# A minibinder against fatty acid-binding protein-like 6 from Pectinidae

Target sequence: MASGSDVPADLEAIRNRFAGEWKLMNSEGLDEYLKFIGLNFLFRKVAGNASCTVIISVEENKVRLITKGPKTQDHAFNLNTEVDDSDPVGNEMTAVVTFEDGKLVTNSKPRNKSNAKVTKVTREVIAGVKGKPDEMIMTVEAGTLVMKRFFVKQN

Starting minibinder: SALEARLRRELLKFVRIFFGEEYTEEDIEFLLRVLRREPGAKHGFMYIKIGEELLEEVKRERARQ

A model of the two together, with the target as the first chain:
Amino acid sequence: MASGSDVPADLEAIRNRFAGEWKLMNSEGLDEYLKFIGLNFLFRKVAGNASCTVIISVEENKVRLITKGPKTQDHAFNLNTEVDDSDPVGNEMTAVVTFEDGKLVTNSKPRNKSNAKVTKVTREVIAGVKGKPDEMIMTVEAGTLVMKRFFVKQN
Amino acid sequence: SALEARLRRELLKFVRIFFGEEYTEEDIEFLLRVLRREPGAKHGFMYIKIGEELLEEVKRERARQ
């Protein structure tokens, strides 16, 4: 095997580890993150109480992420490829999705002049033991802020 | 009032971003449920009033369709 990433192997690993339906159970640092991106106290309370389900699949050599919150987002990504994207408040971003050390990683940066932050999102699956379901940990890093969201695999 | 108009613009902006442009009666009901837990927060009672007005607008639009 030549040096560099092996996209088909990465996609198979993603399919085996991440594919399925994941329900948000709790968050750490969410309020601080929402404050950082500019939401007032009341709006942070509304956002912090929302449910969220994420469906991950690998389809036609792409990683598909469906996020079902108050509104549904459905995105499919080629690994290692820059794509146009948006942050949660609508700022224009450039994103790259990679598979690194068994983790699904999204690096985003502003595409134009804005107050949007360079952001890294890391998704990691921890296999369940003793009858407990798998857990997925989503870590968001922006500046010095770290926010985590914890998901549990659904049947 | 100027304050009320500003708060309405802020609430509508949040609603459109968070719930989407096709936000529903159920979305506004969820928003109100959360706001009512914290009515004494800064501008809380005004956001509740504005949210109730928005709910009635959404209901009226559904009835016309």

Nothing here was tested at the bench: all structures and effects on binding are model predictions.

## Helix 1 against the target's F43 and P70

E10L was predicted to be beneficial and became the best design so far. In the binder's helix 1, glutamate had only grazed the target's F43, whereas leucine settled against the ring, probably because a nonpolar side chain suits an aromatic surface better than a carboxylate does. Elsewhere, binder I17 picked up target V89, and binder E38 reached target L42 and K45.

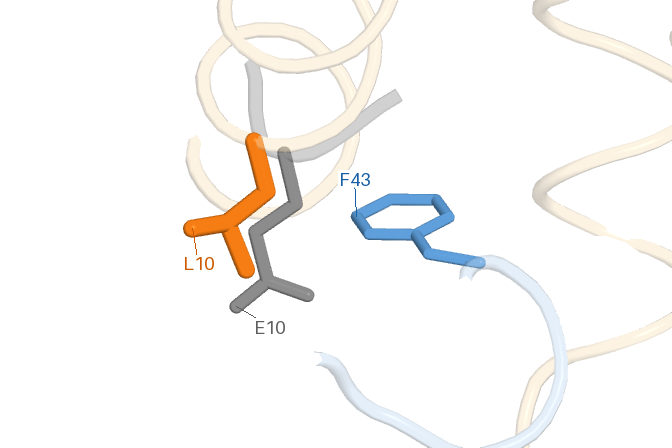
E10L beside target F43, with the old side chain in gray, the new one in orange and target residues in blue. The close-ups each come from a single predicted structure, whose polar contacts are dashed; the discussion ignores those that don't recur across predictions.

With F19E, also in helix 1, the modelled interface deteriorated sharply. The phenylalanine had rested on the target's P70, and with glutamate there the binder could not be placed reliably. Proline rings pair well with aromatic faces, which a charged side chain cannot imitate.

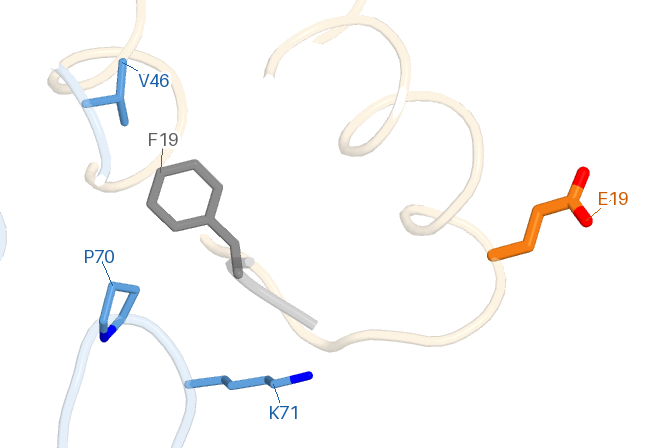
F19E laid onto the earlier design's pose, with target V46, P70 and K71.

F19N also ranked far worse, again leaving the binding mode uncertain. Asparagine is uncharged, so the trouble at this position was probably the loss of a large nonpolar group against target P70, more than charge itself.

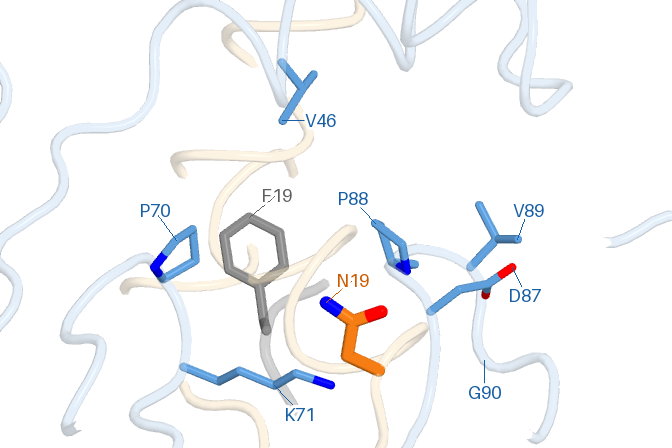
F19N laid onto the earlier design's pose, with target V46, P70, K71 and D87 to G90.

## The interface margins and the binder's loops

A41V was predicted to be strongly deleterious. The alanine, in the loop after the binder's helix 2, had lain against target F41 and L42, and the valine variant had no trustworthy pose. Valine adds just two methyl groups, which suggests little spare room here or a loop intolerant of β-branching.

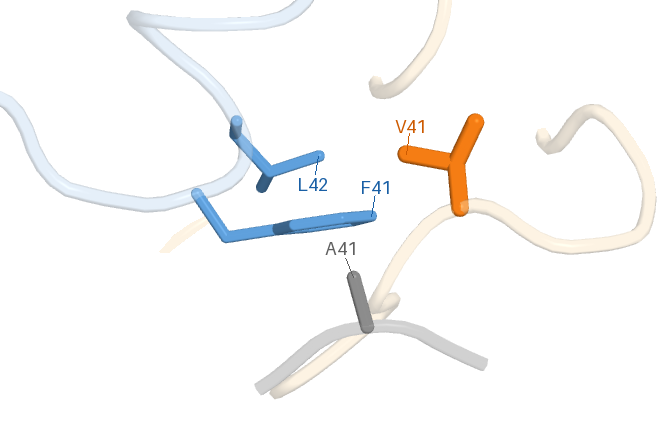
A41V laid onto the earlier design's pose, with target F41 and L42.

L11Y ranked far below the best design so far. Leucine in helix 1 had met the target's F43, while tyrosine left the binder's position unresolved. The spot may need the shape of leucine, with no allowance for a rigid ring and hydroxyl.

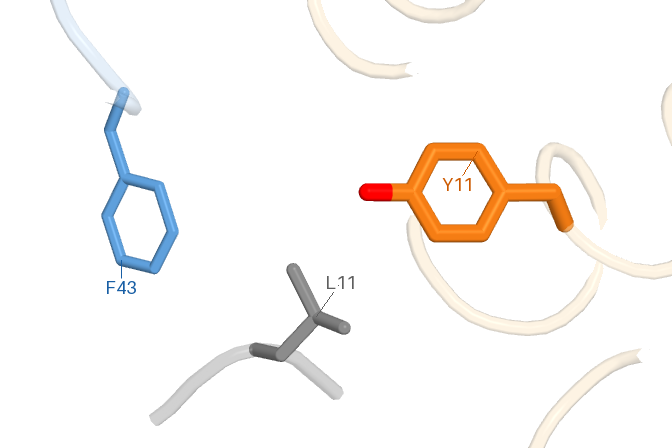
L11Y laid onto the earlier design's pose, with target F43.

The modelled interface deteriorated greatly with G20Y. This glycine, in the loop just past helix 1, had only brushed target K71. Tyrosine found no consistent partner on the target, and the binder docked differently. Glycine can adopt backbone angles that other residues resist, so the turn may have depended on it.

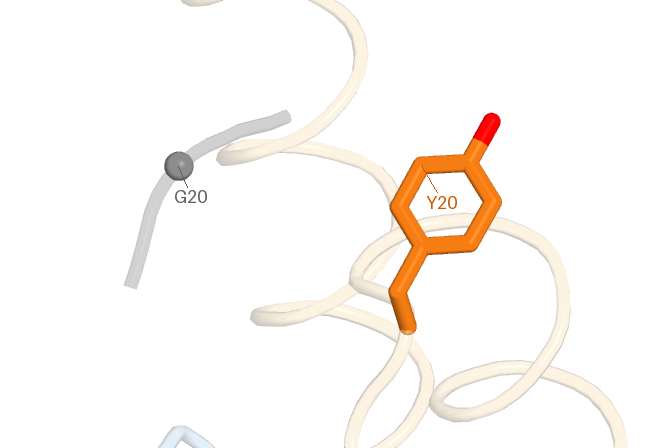
G20Y, with the old binder laid onto the new pose and no target residue near enough to draw.

## The end of helix 1 and the target's P70 loop

F18I ranked far worse. The binder's phenylalanine had bridged V46, A47 and A50 on the target's helix and P70 in a loop, whereas isoleucine kept only P70. Hydrophobicity alone was evidently insufficient, and the shorter, branched side chain probably could not span the two surfaces.

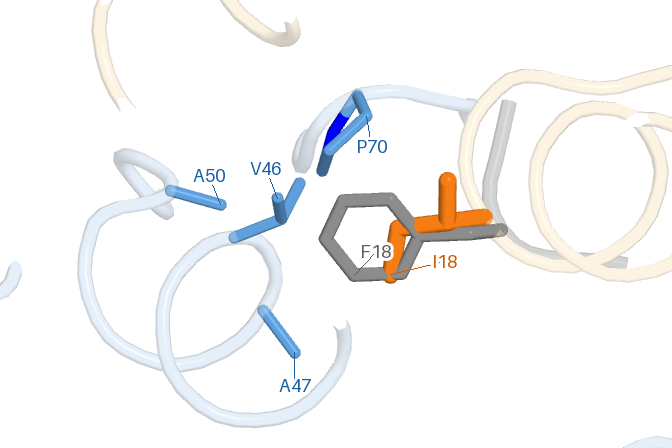
F18I with target V46, A47, A50 and P70.

F19W was predicted to be neutral and was not carried forward. Tryptophan preserved the contact with target P70 and added V46, while binder F30 lost target A50. Set beside the glutamate and asparagine variants, this suggested that position 19 needs a large nonpolar face, with no clear reward for exceeding phenylalanine.

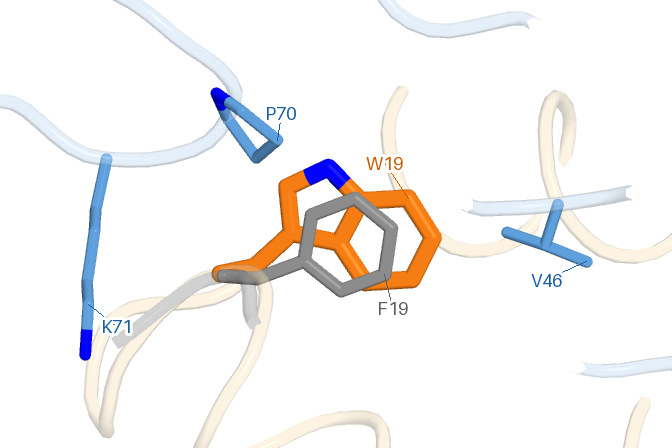
F19W with target V46, P70 and K71.

I17G improved the modelled interface and joined E10L in the best design so far. The backbone hydrogen bond from this helix 1 position to target K71 survived, as it needs no side chain. However, isoleucine's contact with target V89 disappeared, and so did that of binder F18 with target V46. The contacts do not explain the gain, and glycine usually destabilizes a helix.

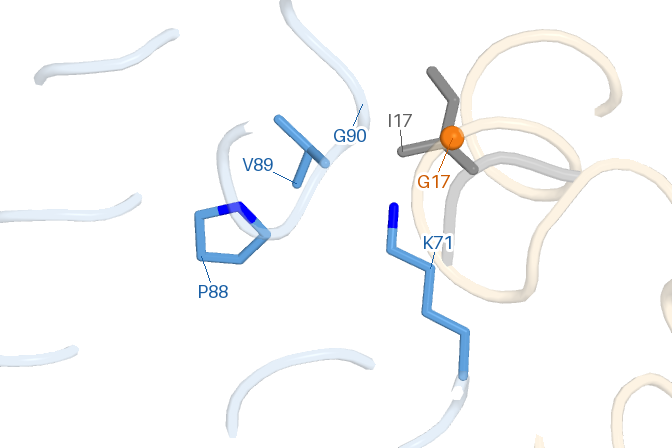
I17G with target K71, P88, V89 and G90.

L10I + F14Y + F18I was predicted to be highly deleterious. In helix 1, L10 had touched target F43, F14 had covered L39, F43 and V46, and F18 had met A47, A50 and P70. The triple variant could not be docked with confidence. F18I alone had been costly in an earlier background and may have been enough, so little could be concluded about the other two mutations.

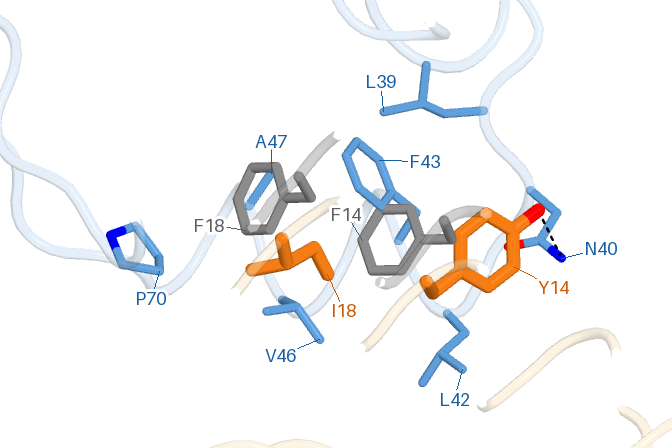
F18I and F14Y from the triple variant, with target L39, N40, L42, F43, V46, A47 and P70.

F18Y ranked worse, though by less than isoleucine had. Tyrosine held on to target A47 and P70 but lost A50, and binder V34 parted from target N49. Retaining the ring probably preserved part of the fit, while the hydroxyl may have been awkward on such a nonpolar patch.

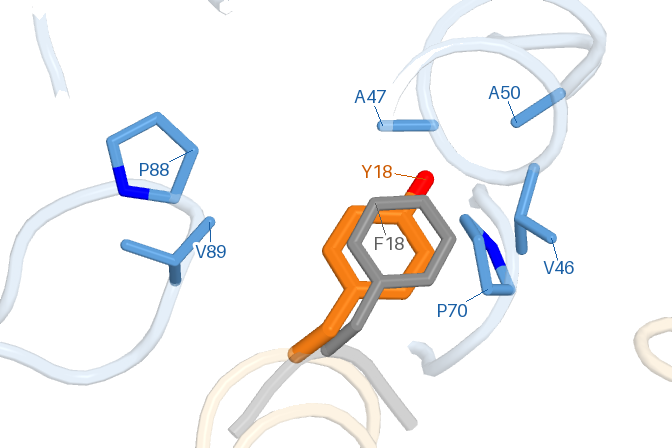
F18Y with target V46, A47, A50, P70, P88 and V89.

## Around the target's N40 to K45

Y47L caused a large deterioration in the modelled interface. From the binder's helix 3, tyrosine had hydrogen-bonded to target N40 and leaned on L42 and F43. Leucine made only a glancing contact with L42, and binder F14 also lost target L39. Both the reach of the ring and its hydroxyl may have mattered, but this mutation removed them together.

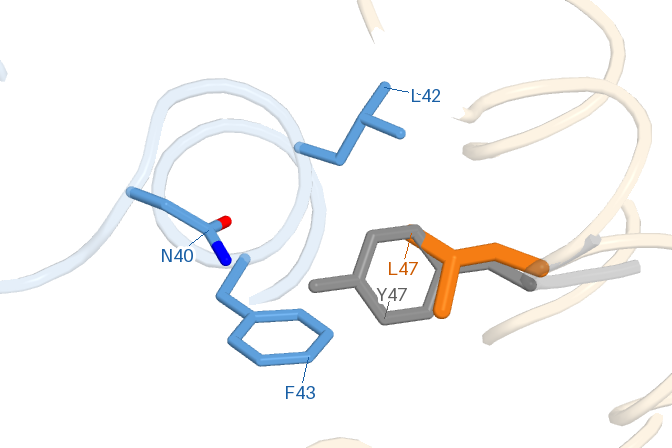
Y47L with target N40, L42 and F43.

E38Y ranked about level with the best design so far and was set aside. In the loop after helix 2, glutamate and tyrosine both lay against target F41, L42 and K45. The ring might suit the nonpolar neighbours while the carboxylate suits the lysine, leaving little to choose between them.

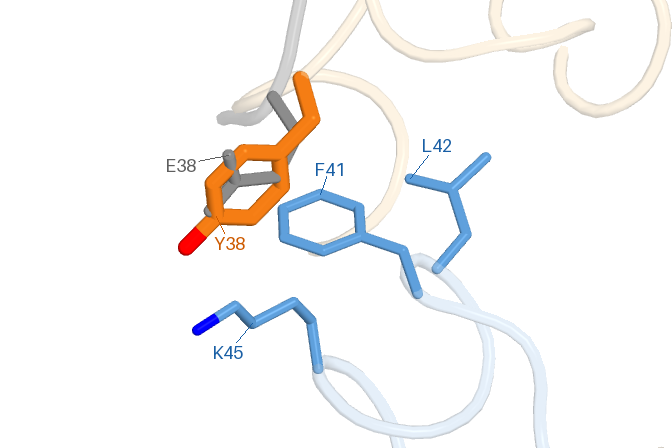
E38Y with target F41, L42 and K45.

D27S + E38Y + H43N was predicted to be beneficial, and all three mutations entered the best design so far. Y38 again met target F41, L42 and K45. In helix 2, D27 had skimmed target P70, while serine had no lasting contact, and binder loop position 43 had none before or after. Since E38Y alone was neutral, the gain presumably involved one or both of the other mutations, perhaps together with Y38. The contacts offer no explanation.

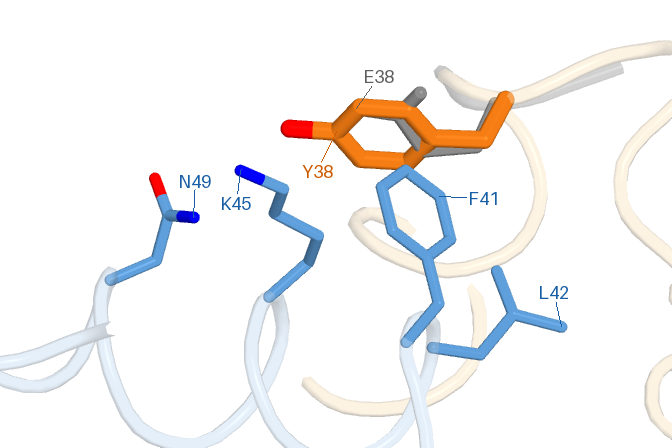
E38Y within the triple variant, with target F41, L42, K45 and N49.

## The central face of helix 1

F18K ranked far worse. Lysine abandoned the phenylalanine's place against target A47, A50 and P70 and merely brushed K71, S86 and P88. Binder F30 gained target P70, but the hydrogen bond from binder G17 to target K71 and the contact of binder V34 with target N49 were lost. A flexible, charged side chain was probably a poor match for the nonpolar site that the ring had filled.

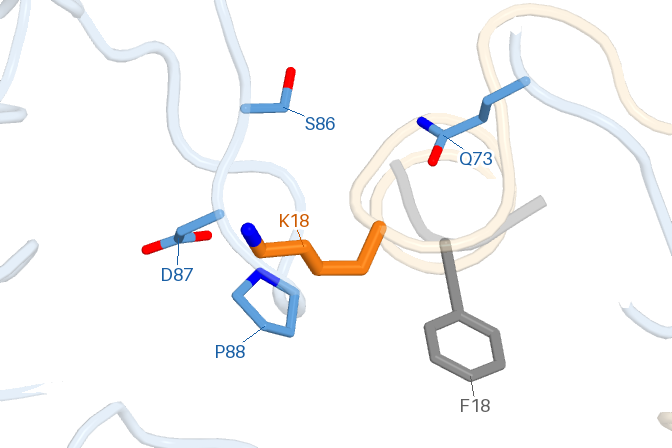
F18K, with the old binder laid onto the new pose, beside target Q73, S86, D87 and P88.

F14M was predicted to be strongly deleterious. Of the phenylalanine's target partners, L39, F43 and V46, methionine retained only F43. Binder Y47 also lost its hydrogen bond to target N40. Together with the effect of Y47L on F14, this suggested that the two binder rings help to position each other.

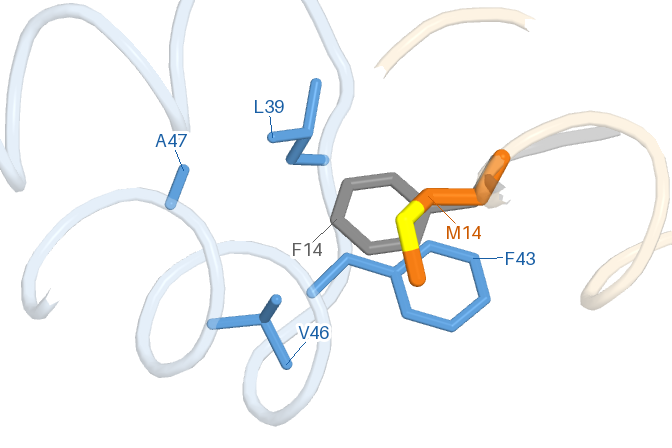
F14M with target L39, F43, V46 and A47.

With F14I, the modelled interface again deteriorated heavily. Isoleucine likewise reached only target F43, and binder F18 lost target A50. Two different nonaromatic, hydrophobic side chains had given up the same partners, implying that the breadth of the ring was what mattered.

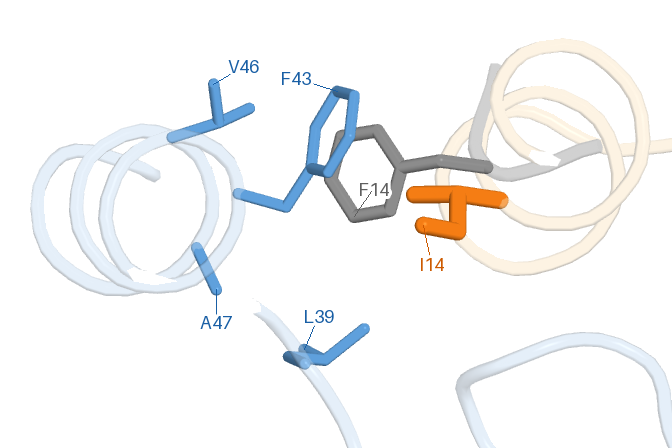
F14I with target L39, F43, V46 and A47.

L11P ranked far worse as well. The leucine that had met target F43 was gone, and no dependable pose emerged. Proline lacks the amide hydrogen needed within a helix, so it probably distorted helix 1 besides removing a well-fitted side chain.

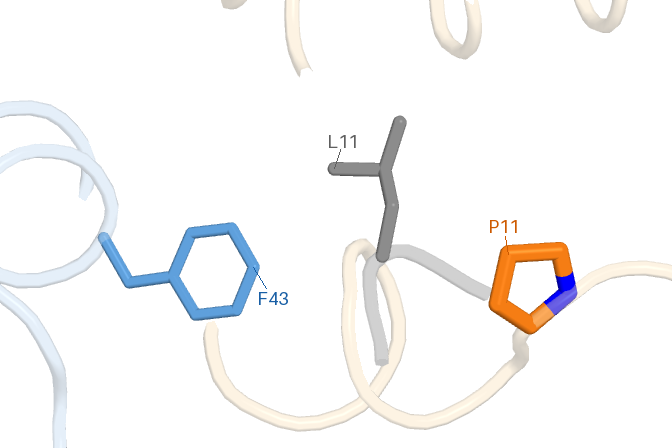
L11P laid onto the earlier design's pose, with target F43.

L10E + F14N + L35P was predicted to be severely deleterious, and the binder's placement became uncertain. The variant undid the leucine against target F43, made polar the position covering L39, F43 and V46, and put proline in helix 2 where L35 had touched target L42. Each mutation was plausibly harmful, but their shares could not be separated.

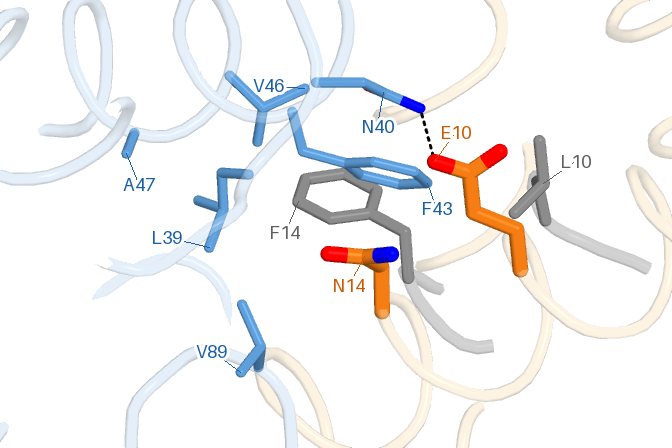
F14N and L10E from the triple variant, with target L39, N40, F43, V46, A47 and V89.

## The resulting complex

The best design overall carried E10L + I17G + D27S + E38Y + H43N. It ranked far better than the starting minibinder, and its interface was predicted with confidence.

Final sequence: SALEARLRRLLLKFVRGFFGEEYTEESIEFLLRVLRRYPGAKNGFMYIKIGEELLEEVKRERARQ

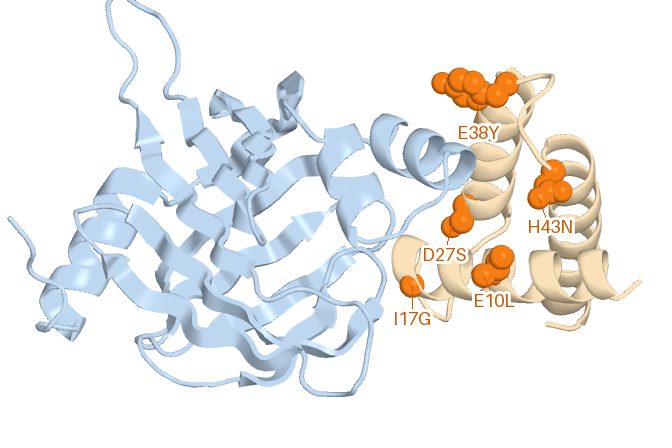
The whole final complex, with the target in pale blue, the binder in pale orange and the side chains that differ from the start as orange spheres.

## What this target wants from a binder

The predictions favor a closely fitted nonpolar surface over the target's L39 to A50 stretch and neighbouring P70. Four binder aromatics carry much of it: F14 across target L39, F43 and V46; F18 against A47, A50 and P70; phenylalanine or tryptophan at 19 on P70; and Y47 against L42 and F43, with a hydrogen bond to N40.

Around these, the models favor leucines at binder positions 10 and 11 beside target F43, a small alanine at 41 and glycine at 20. Glycine at 17 ranked above isoleucine and kept the backbone hydrogen bond to target K71, while position 38 accepted glutamate or tyrosine. S27 and N43 were supported only as part of a combination. In helix 2, F30, L31, V34 and L35 cover the target's helix and R37 hydrogen-bonds to its N49, although none was mutated alone.

The predictions argue against aliphatic replacements at 14, 18 or 47, charged or polar residues at 18 or 19, extra bulk at 11, 20 or 41, and proline within the contacting helices. Hydrophobicity helped where the shape fitted, and an additional contact did not by itself mean better predicted binding.